Researcher: The most distinctive residue of this site is a serine, the one that bears the phosphopantetheine arm in acyl carrier proteins. Our target is the acyl carrier protein from Pseudoxanthomonas, and the binder is a nanobody, numbered sequentially along its chain rather than by an antibody scheme.

Target sequence: MNEKDRILDRLRTMLQERFDADPNQVTEETKLSQLGVDSILMADMMIDIESDLDFTFKTLDLPKNPSVGDVVRLIQESMQPAG

Starting nanobody: DVQLVESGGGLVQAGGSLRLSCAASGFTSGPELMYWGRQAPGKGREWVSGISDDESVIAYASSVKGRFTISRDNAKNTLYLQMNNLKPEDTALYYCVKMVIDEDDETGRITFTYYWGQGTQVTVSS

The two are predicted to dock like this:
Amino acid sequence: MNEKDRILDRLRTMLQERFDADPNQVTEETKLSQLGVDSILMADMMIDIESDLDFTFKTLDLPKNPSVGDVVRLIQESMQPAG
Amino acid sequence: DVQLVESGGGLVQAGGSLRLSCAASGFTSGPELMYWGRQAPGKGREWVSGISDDESVIAYASSVKGRFTISRDNAKNTLYLQMNNLKPEDTALYYCVKMVIDEDDETGRITFTYYWGQGTQVTVSS
Repeated sequence: MNEKDRILDRLRTMLQERFDADPNQVTEETKLSQLGVDSILMADMMIDIESDLDFTFKTLDLPKNPSVGDVVRLIQESMQPAG
Repeated sequence: DVQLVESGGGLVQAGGSLRLSCAASGFTSGPELMYWGRQAPGKGREWVSGISDDESVIAYASSVKGRFTISRDNAKNTLYLQMNNLKPEDTALYYCVKMVIDEDDETGRITFTYYWGQGTQVTVSS
């Protein structure tokens, strides 16, 4: 299982625990707004992700109406060594 | 510049209570979320509880739900955490965070900016 799939699985678990989302129906294309996650709740979730995965986001910049996949990419970018 | 200063930590016996305060200073614009995190010795950081600027969104980690209560006084720019029925596993450095949400009207992009406090130590003895 690659790094992206591990991150996605952790996000599915978190979304289930925090927002009661069915993890079997959450894909990279799923919009956070469709799960009832607005910008305030998204900020709350991103803080929880940093704690869960023990990293700090290097950049916290997401497109409008972000998808689960957008968050995964942001996490991956933030876990890369600076360079 | 933004500064966050925590207070109210200390040593307390299991079953006891503490009230933490976080005094925020400095200017920020736009919607914000404030939260408490904690870090126990040798462990990663743990999110504890968050509250939005208008108090419409309040959330707790499952480990503290029912025991801790977050609140804020916007007139004093102060965040609080009332901690009841404390347990040894609640021992940690507690810190407050302010996350400012900025949505660019032109591009629609969303950015989050963090401001961190230094923390206040809570030690719960059995």

Modeller: Every structure here, and every gain, loss or tie, is a computed estimate rather than a measurement. Each design is compared with the incumbent, the best so far.

Researcher: What do Ile101→Pro and Arg109→Leu do in the nanobody's CDR3?

Modeller: The design scores below the start, which stays the incumbent. Neither has a reliable bound pose, so contacts cannot explain the difference.

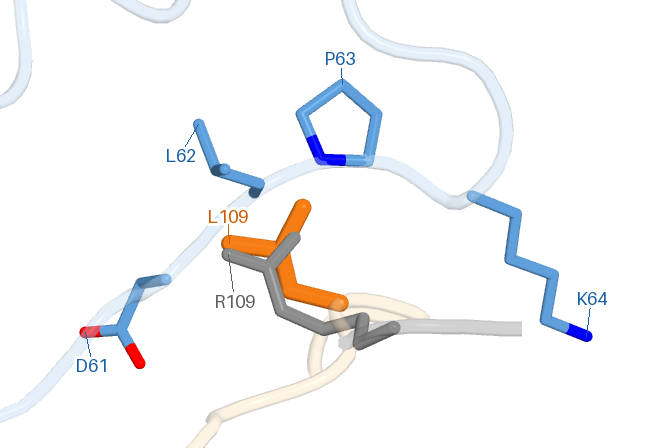
Arg109→Leu near target Asp61, Leu62, Pro63 and Lys64, with the old side chain gray, the new one orange and target residues blue. Each close-up shows one of several predicted models, with close polar atoms joined by dashes; only those that persist from model to model count as bonds in the text.

Researcher: And Leu33→Tyr in CDR1 with Ile101→Val?

Modeller: Predicted affinity increases, and this becomes the incumbent. A credible pose appears, with Tyr33 resting against target Asp44 and hydrogen bonding to it, and Val101 against target Ser39. Tyrosine offers a polar group that leucine lacks, though the two swaps cannot be separated here.

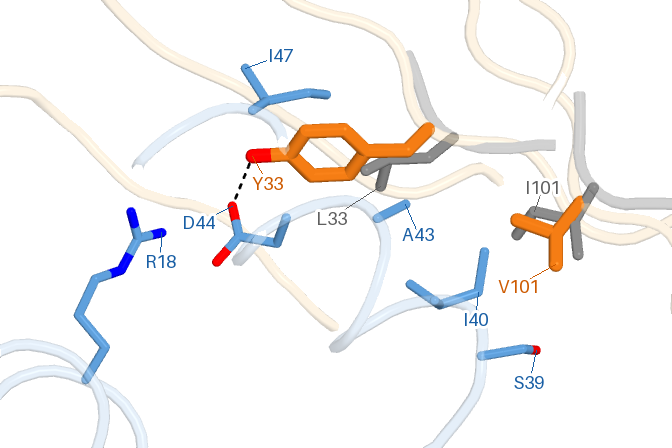
Leu33→Tyr and Ile101→Val with target Ser39, Ile40, Ala43 and Asp44.

Researcher: What about Tyr33→Leu with Phe112→Met in CDR3?

Modeller: The pair is predicted to weaken binding, and the pose becomes uncertain. Besides Tyr33's hydrogen bond, the incumbent has Phe112 lying across target Met42, Ala43, Met46, Leu60 and Leu62. A flexible methionine may fill that hydrophobic patch less well, but either swap could be responsible.

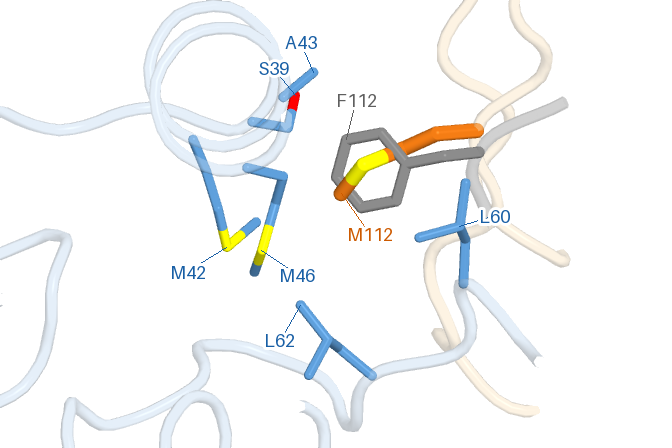
Phe112→Met with target Met42, Ala43, Met46, Leu60 and Leu62.

Researcher: How does Ile110→Val fare, also in CDR3?

Modeller: It scores below the incumbent, with no dependable pose. Ile110 packs against target Met42 and Pro66 and makes a backbone hydrogen bond with Leu62. Valine is just one carbon smaller, which suggests that fit matters here.

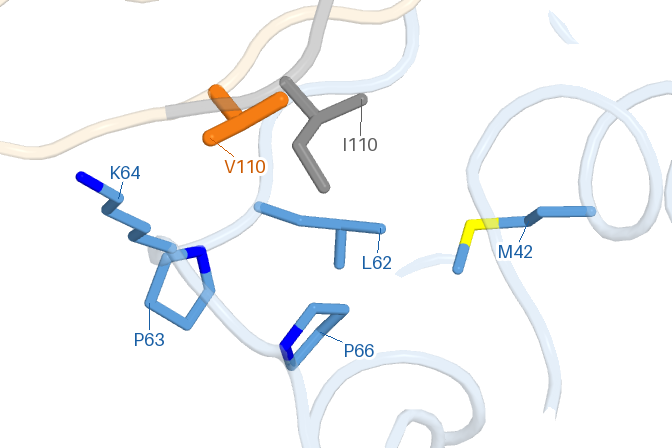
Ile110→Val with target Met42, Leu62 and Pro66.

Researcher: Suppose we combine Arg109→Ile and Ile110→Lys.

Modeller: Predicted affinity decreases sharply, and the placement is again unresolved. Arg109 forms a salt bridge with target Asp61 and leans on Pro63. Isoleucine cannot make that bridge, while lysine brings a charge to a nonpolar contact, so both may contribute.

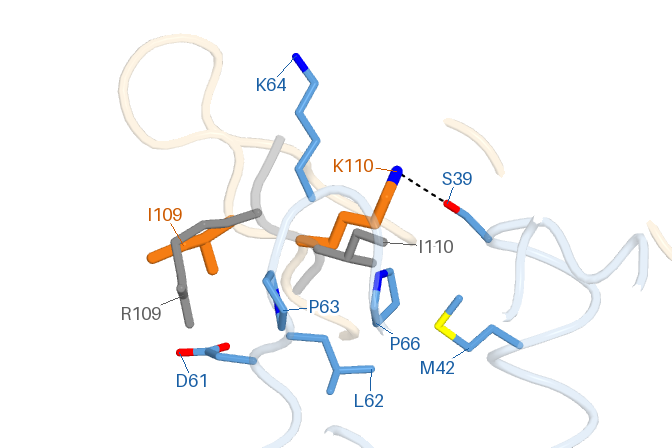
Arg109→Ile and Ile110→Lys with target Met42, Asp61, Leu62 and Pro63.

Researcher: And Tyr33→Ala with Thr111→Ala in CDR3?

Modeller: Together they are predicted to be very damaging. No trustworthy pose remains. Alanine removes the ring and hydroxyl available to target Asp44, whereas Thr111 only grazes target Leu60 and Asp61. That makes position 33 the likelier cause, without isolating it.

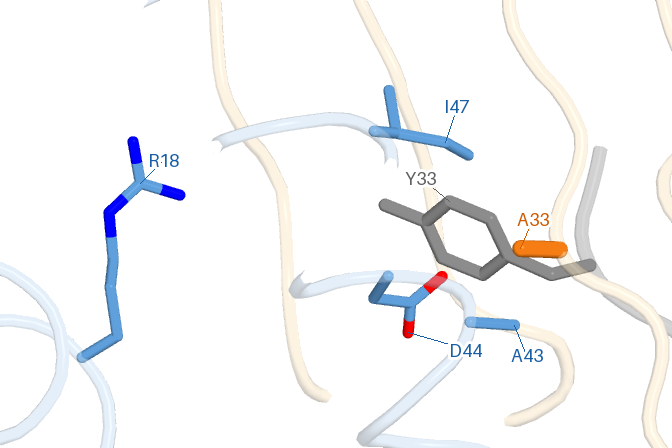
Tyr33→Ala with target Ala43, Asp44 and Ile47.

Researcher: What happens with Thr111→Pro alone?

Modeller: It scores far below the incumbent and has no settled pose. Threonine's faint contacts don't explain that. However, its neighbours Ile110 and Phe112 make backbone hydrogen bonds with target Leu62 and Leu60, and proline's constrained backbone probably disturbs this strand-like pairing.

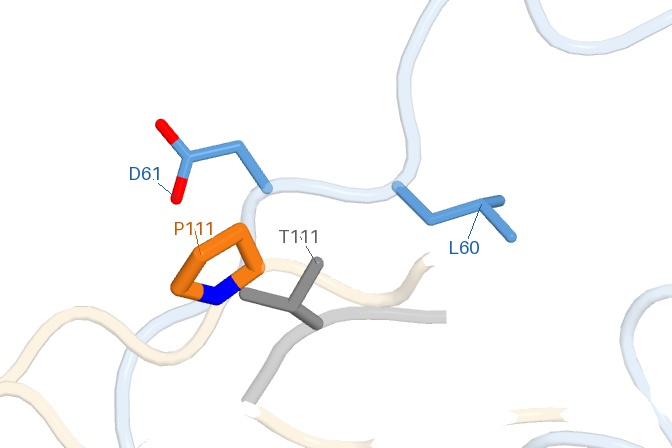
Thr111→Pro with target Leu60 and Asp61.

Researcher: How about Met99→Phe, near the start of CDR3?

Modeller: That is predicted to diminish binding. The ring keeps methionine's contacts with target Ala43 and Ile47 and adds Met46, but nanobody Phe112 loses touch with Ala43. The two rings may be competing for space.

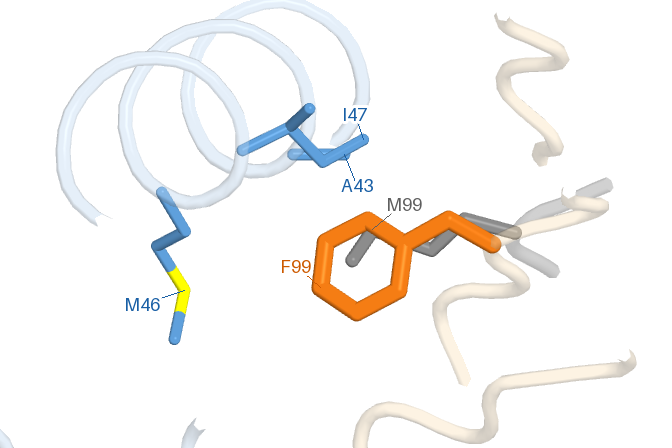
Met99→Phe with target Ala43, Met46 and Ile47.

Researcher: What does Tyr114→Glu do, toward the other end of CDR3?

Modeller: It is predicted to boost binding greatly, giving a new incumbent. Like tyrosine, glutamate lies against target Leu60, and nanobody Met99 now reaches Leu60 too. Yet Glu114 sits close to target Glu50, a like charge, so the contacts don't account well for the gain. Losing the bulky ring may let the loop settle.

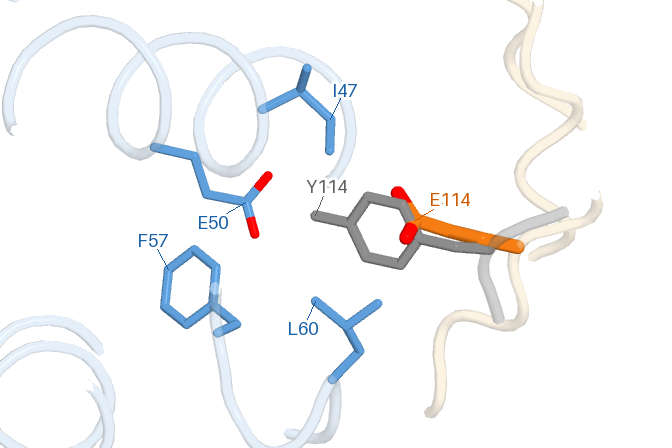
Tyr114→Glu with target Ile47, Glu50 and Leu60.

Researcher: And Glu32→Gln in CDR1 with Ile110→Pro?

Modeller: The combination is predicted to weaken binding severely, leaving the pose in doubt. Glu32 merely brushes target Ile40. Proline at 110 has no backbone NH to donate and a different shape from isoleucine, so I suspect the pairing with target Leu62 suffers, though both swaps are present.

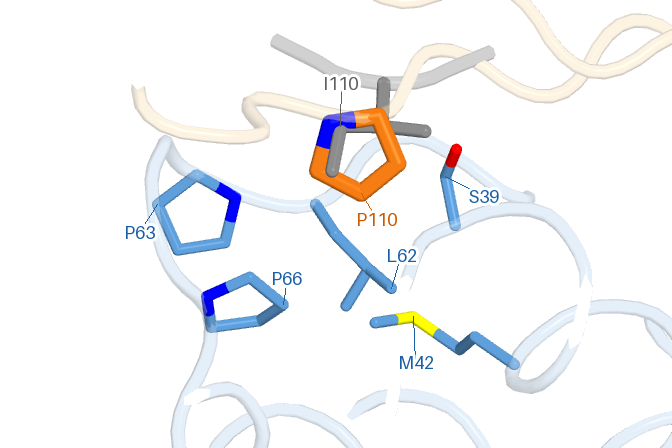
Ile110→Pro with target Met42, Leu62 and Pro66.

Researcher: What about Val101→Ile with Glu114→Arg?

Modeller: This design scores above the incumbent and replaces it. Arg114 turns the like-charge encounter with target Glu50 into a salt bridge, keeps Leu60 and adds Ile47. The restored Ile101 reaches target Ile40 as well as Ser39. Elsewhere, nanobody Asp105 gains a salt bridge and Gly108 a backbone hydrogen bond, both with target Lys64, and Arg109 meets target Leu62, while Ile110 leaves Met42 and Pro66. Either swap could be driving the gain.

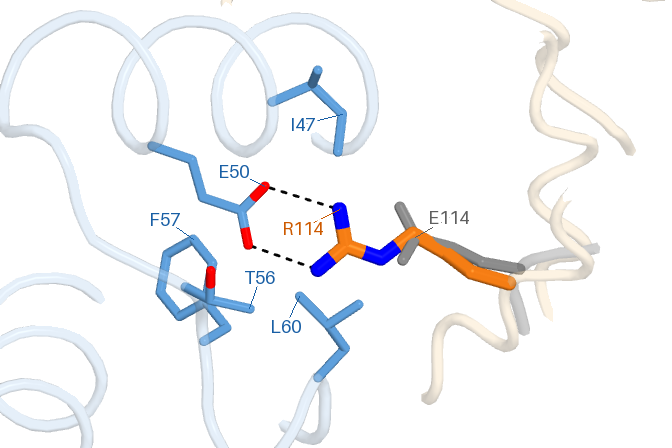
Glu114→Arg with target Ile47, Glu50 and Leu60.

Researcher: How do Tyr35→Asn in CDR1 and Arg109→Phe fare?

Modeller: Predicted affinity decreases steeply. Asn35 still touches target Ile47, but a small polar group is a poor match for that greasy surface. Phe109 lies along target Asp61, Leu62 and Pro63 without the salt bridge, and a new hydrogen bond from nanobody Thr111 to Asp61 apparently fails to compensate. The blame cannot be divided.

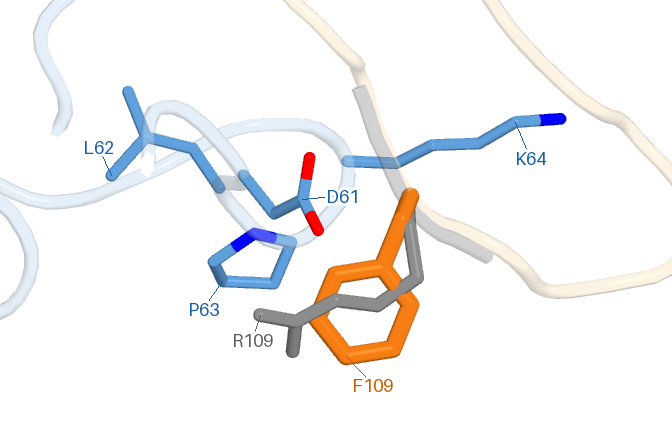
Arg109→Phe with target Asp61, Leu62, Pro63 and Lys64.

Researcher: And Ile110→Tyr?

Modeller: The swap is predicted to be damaging. Tyrosine keeps target Ser39 and the backbone bond with Leu62, and trades packing against Leu62 for Met42 and Pro66. Meanwhile nanobody Asp105 and Gly108 both lose their bonds to target Lys64. The larger ring may push the loop out of place.

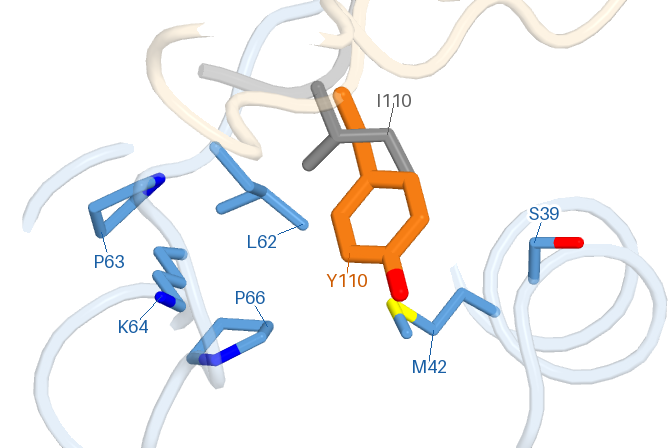
Ile110→Tyr with target Ser39, Met42, Leu62, Lys64 and Pro66.

Researcher: What comes of Pro31→Arg in CDR1 with Asp105→Glu in CDR3?

Modeller: They are predicted to be tolerated, roughly tying with the incumbent, which stays. Arg31 rests on target Ile40 as proline does. Glu105 makes no lasting contact, so the salt bridge with target Lys64 goes, as does Gly108's bond to it. Nanobody Ile110 regains target Met42 and Pro66, and Phe112 regains Leu62, which may offset the losses.

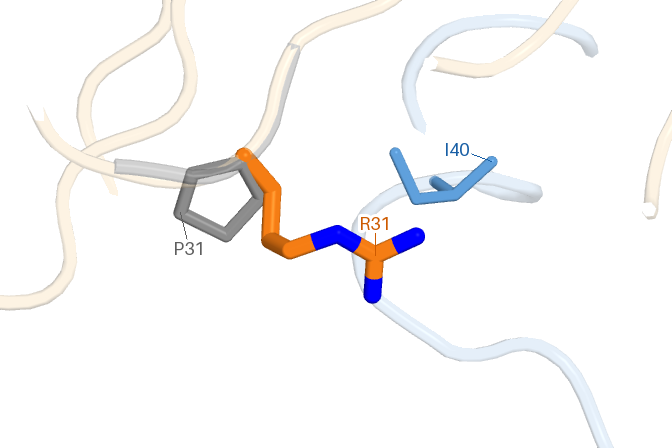
Pro31→Arg with target Ile40.

Researcher: And Gly108→Asp with Phe112→Val?

Modeller: The design scores far below the incumbent. Both positions keep their backbone hydrogen bonds, to target Lys64 and Leu60 respectively. Valine still touches Leu60 but gives up Met42, Ala43 and Met46. Uncovering that hydrophobic patch is the likely cost, although aspartate may share in it.

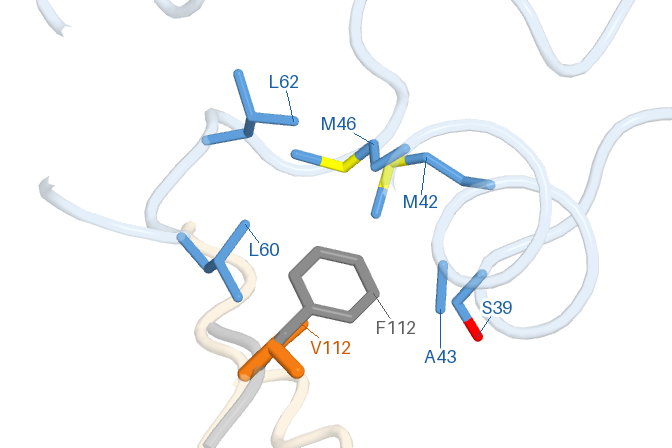
Phe112→Val with target Met42, Ala43, Met46 and Leu60.

Researcher: What does Ile110→Lys do by itself?

Modeller: It is predicted to diminish binding. The backbone bond with target Leu62 survives, but the packing against Ser39 and Leu62 disappears, along with nanobody Asp105's salt bridge. With valine and tyrosine also falling short, the position seems to prefer a nonpolar side chain of isoleucine's size.

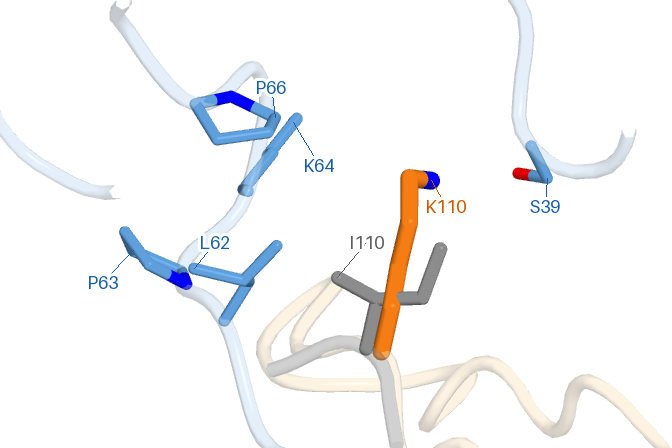
Ile110→Lys with target Ser39, Leu62 and Lys64.

Researcher: How about Gly108→Gln?

Modeller: Predicted affinity is essentially unchanged, so the incumbent stands. Glutamine keeps the hydrogen bond with target Lys64. That bond runs between backbones, which probably leaves some freedom in the side chain.

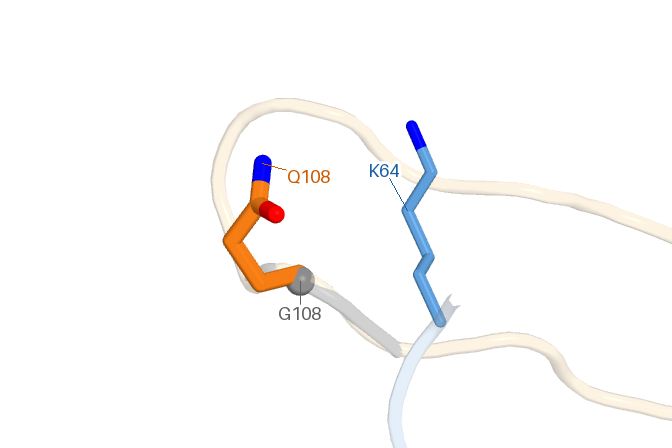
Gly108→Gln with target Lys64.

Researcher: And Tyr33→Ala on its own?

Modeller: It is predicted to weaken binding substantially. Tyrosine covers target Ala43 and Asp44 and hydrogen bonds to Asp44, while alanine only skims Ile40 and Ala43. Nanobody Val57, Met99 and Ile110 also lose contacts. This swap isolates Tyr33, and suggests that it helps seat the wider interface.

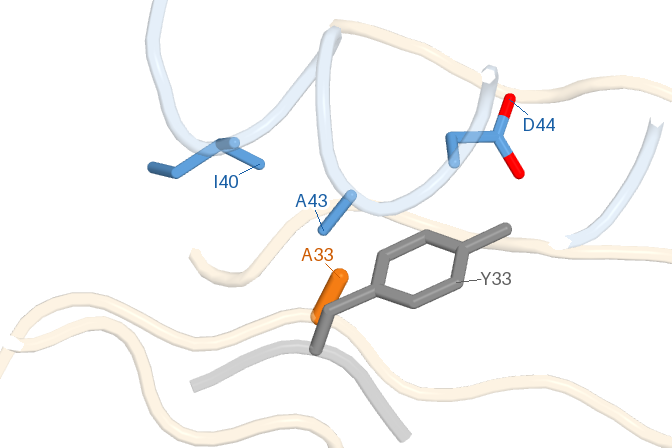
Tyr33→Ala with target Ile40, Ala43 and Asp44.

Researcher: Which design comes out best overall?

Modeller: The incumbent reached through Val101→Ile and Glu114→Arg. It scores far above the start and has a confidently modelled interface. Because position 101 returns to isoleucine, its only net swaps are Leu33→Tyr and Tyr114→Arg.

Final nanobody: DVQLVESGGGLVQAGGSLRLSCAASGFTSGPEYMYWGRQAPGKGREWVSGISDDESVIAYASSVKGRFTISRDNAKNTLYLQMNNLKPEDTALYYCVKMVIDEDDETGRITFTRYWGQGTQVTVSS

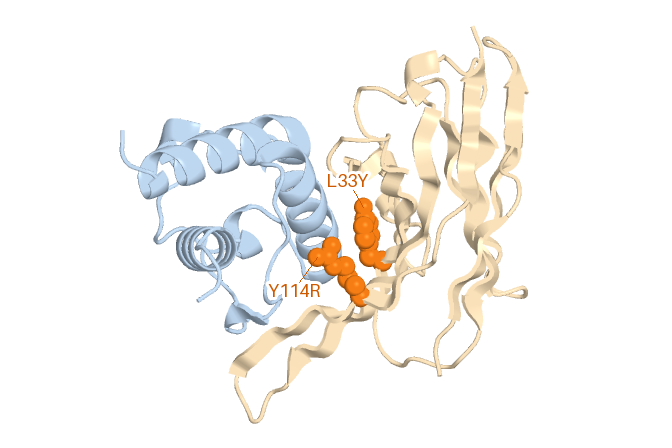
The final complex, with the target pale blue, the nanobody pale orange and the side chains that differ from the start as orange spheres.

Researcher: So what does this target want from a binder?

Modeller: The predictions favor hydrophobic cover for the helix that begins around target Ser39, with polar partners at its edges. Nanobody Tyr33 supplies a ring and a hydrogen bond for target Asp44. Phe112 spreads over target Met42, Ala43, Met46 and Leu60, and the flexible Met99 fits beside it. Nanobody Tyr35 and framework Trp47 cover target Ile47, while Ile101 and CDR2's Val57 meet target Ile40.

They also favor CDR3 pairing its backbone with target Leu60, Leu62 and Lys64, with isoleucine at nanobody position 110. Arginines at 109 and 114 complement target Asp61 and Glu50, although glutamate at 114 also beats tyrosine, so charge is not the whole story there. Positions 31, 105 and 108 appear more forgiving.

The predictions argue against proline in the paired stretch, a ring at 99, and a smaller, bulkier or charged residue at 110. They discourage shrinking Tyr33 and, on the evidence of combined swaps only, replacing Phe112 or Arg109.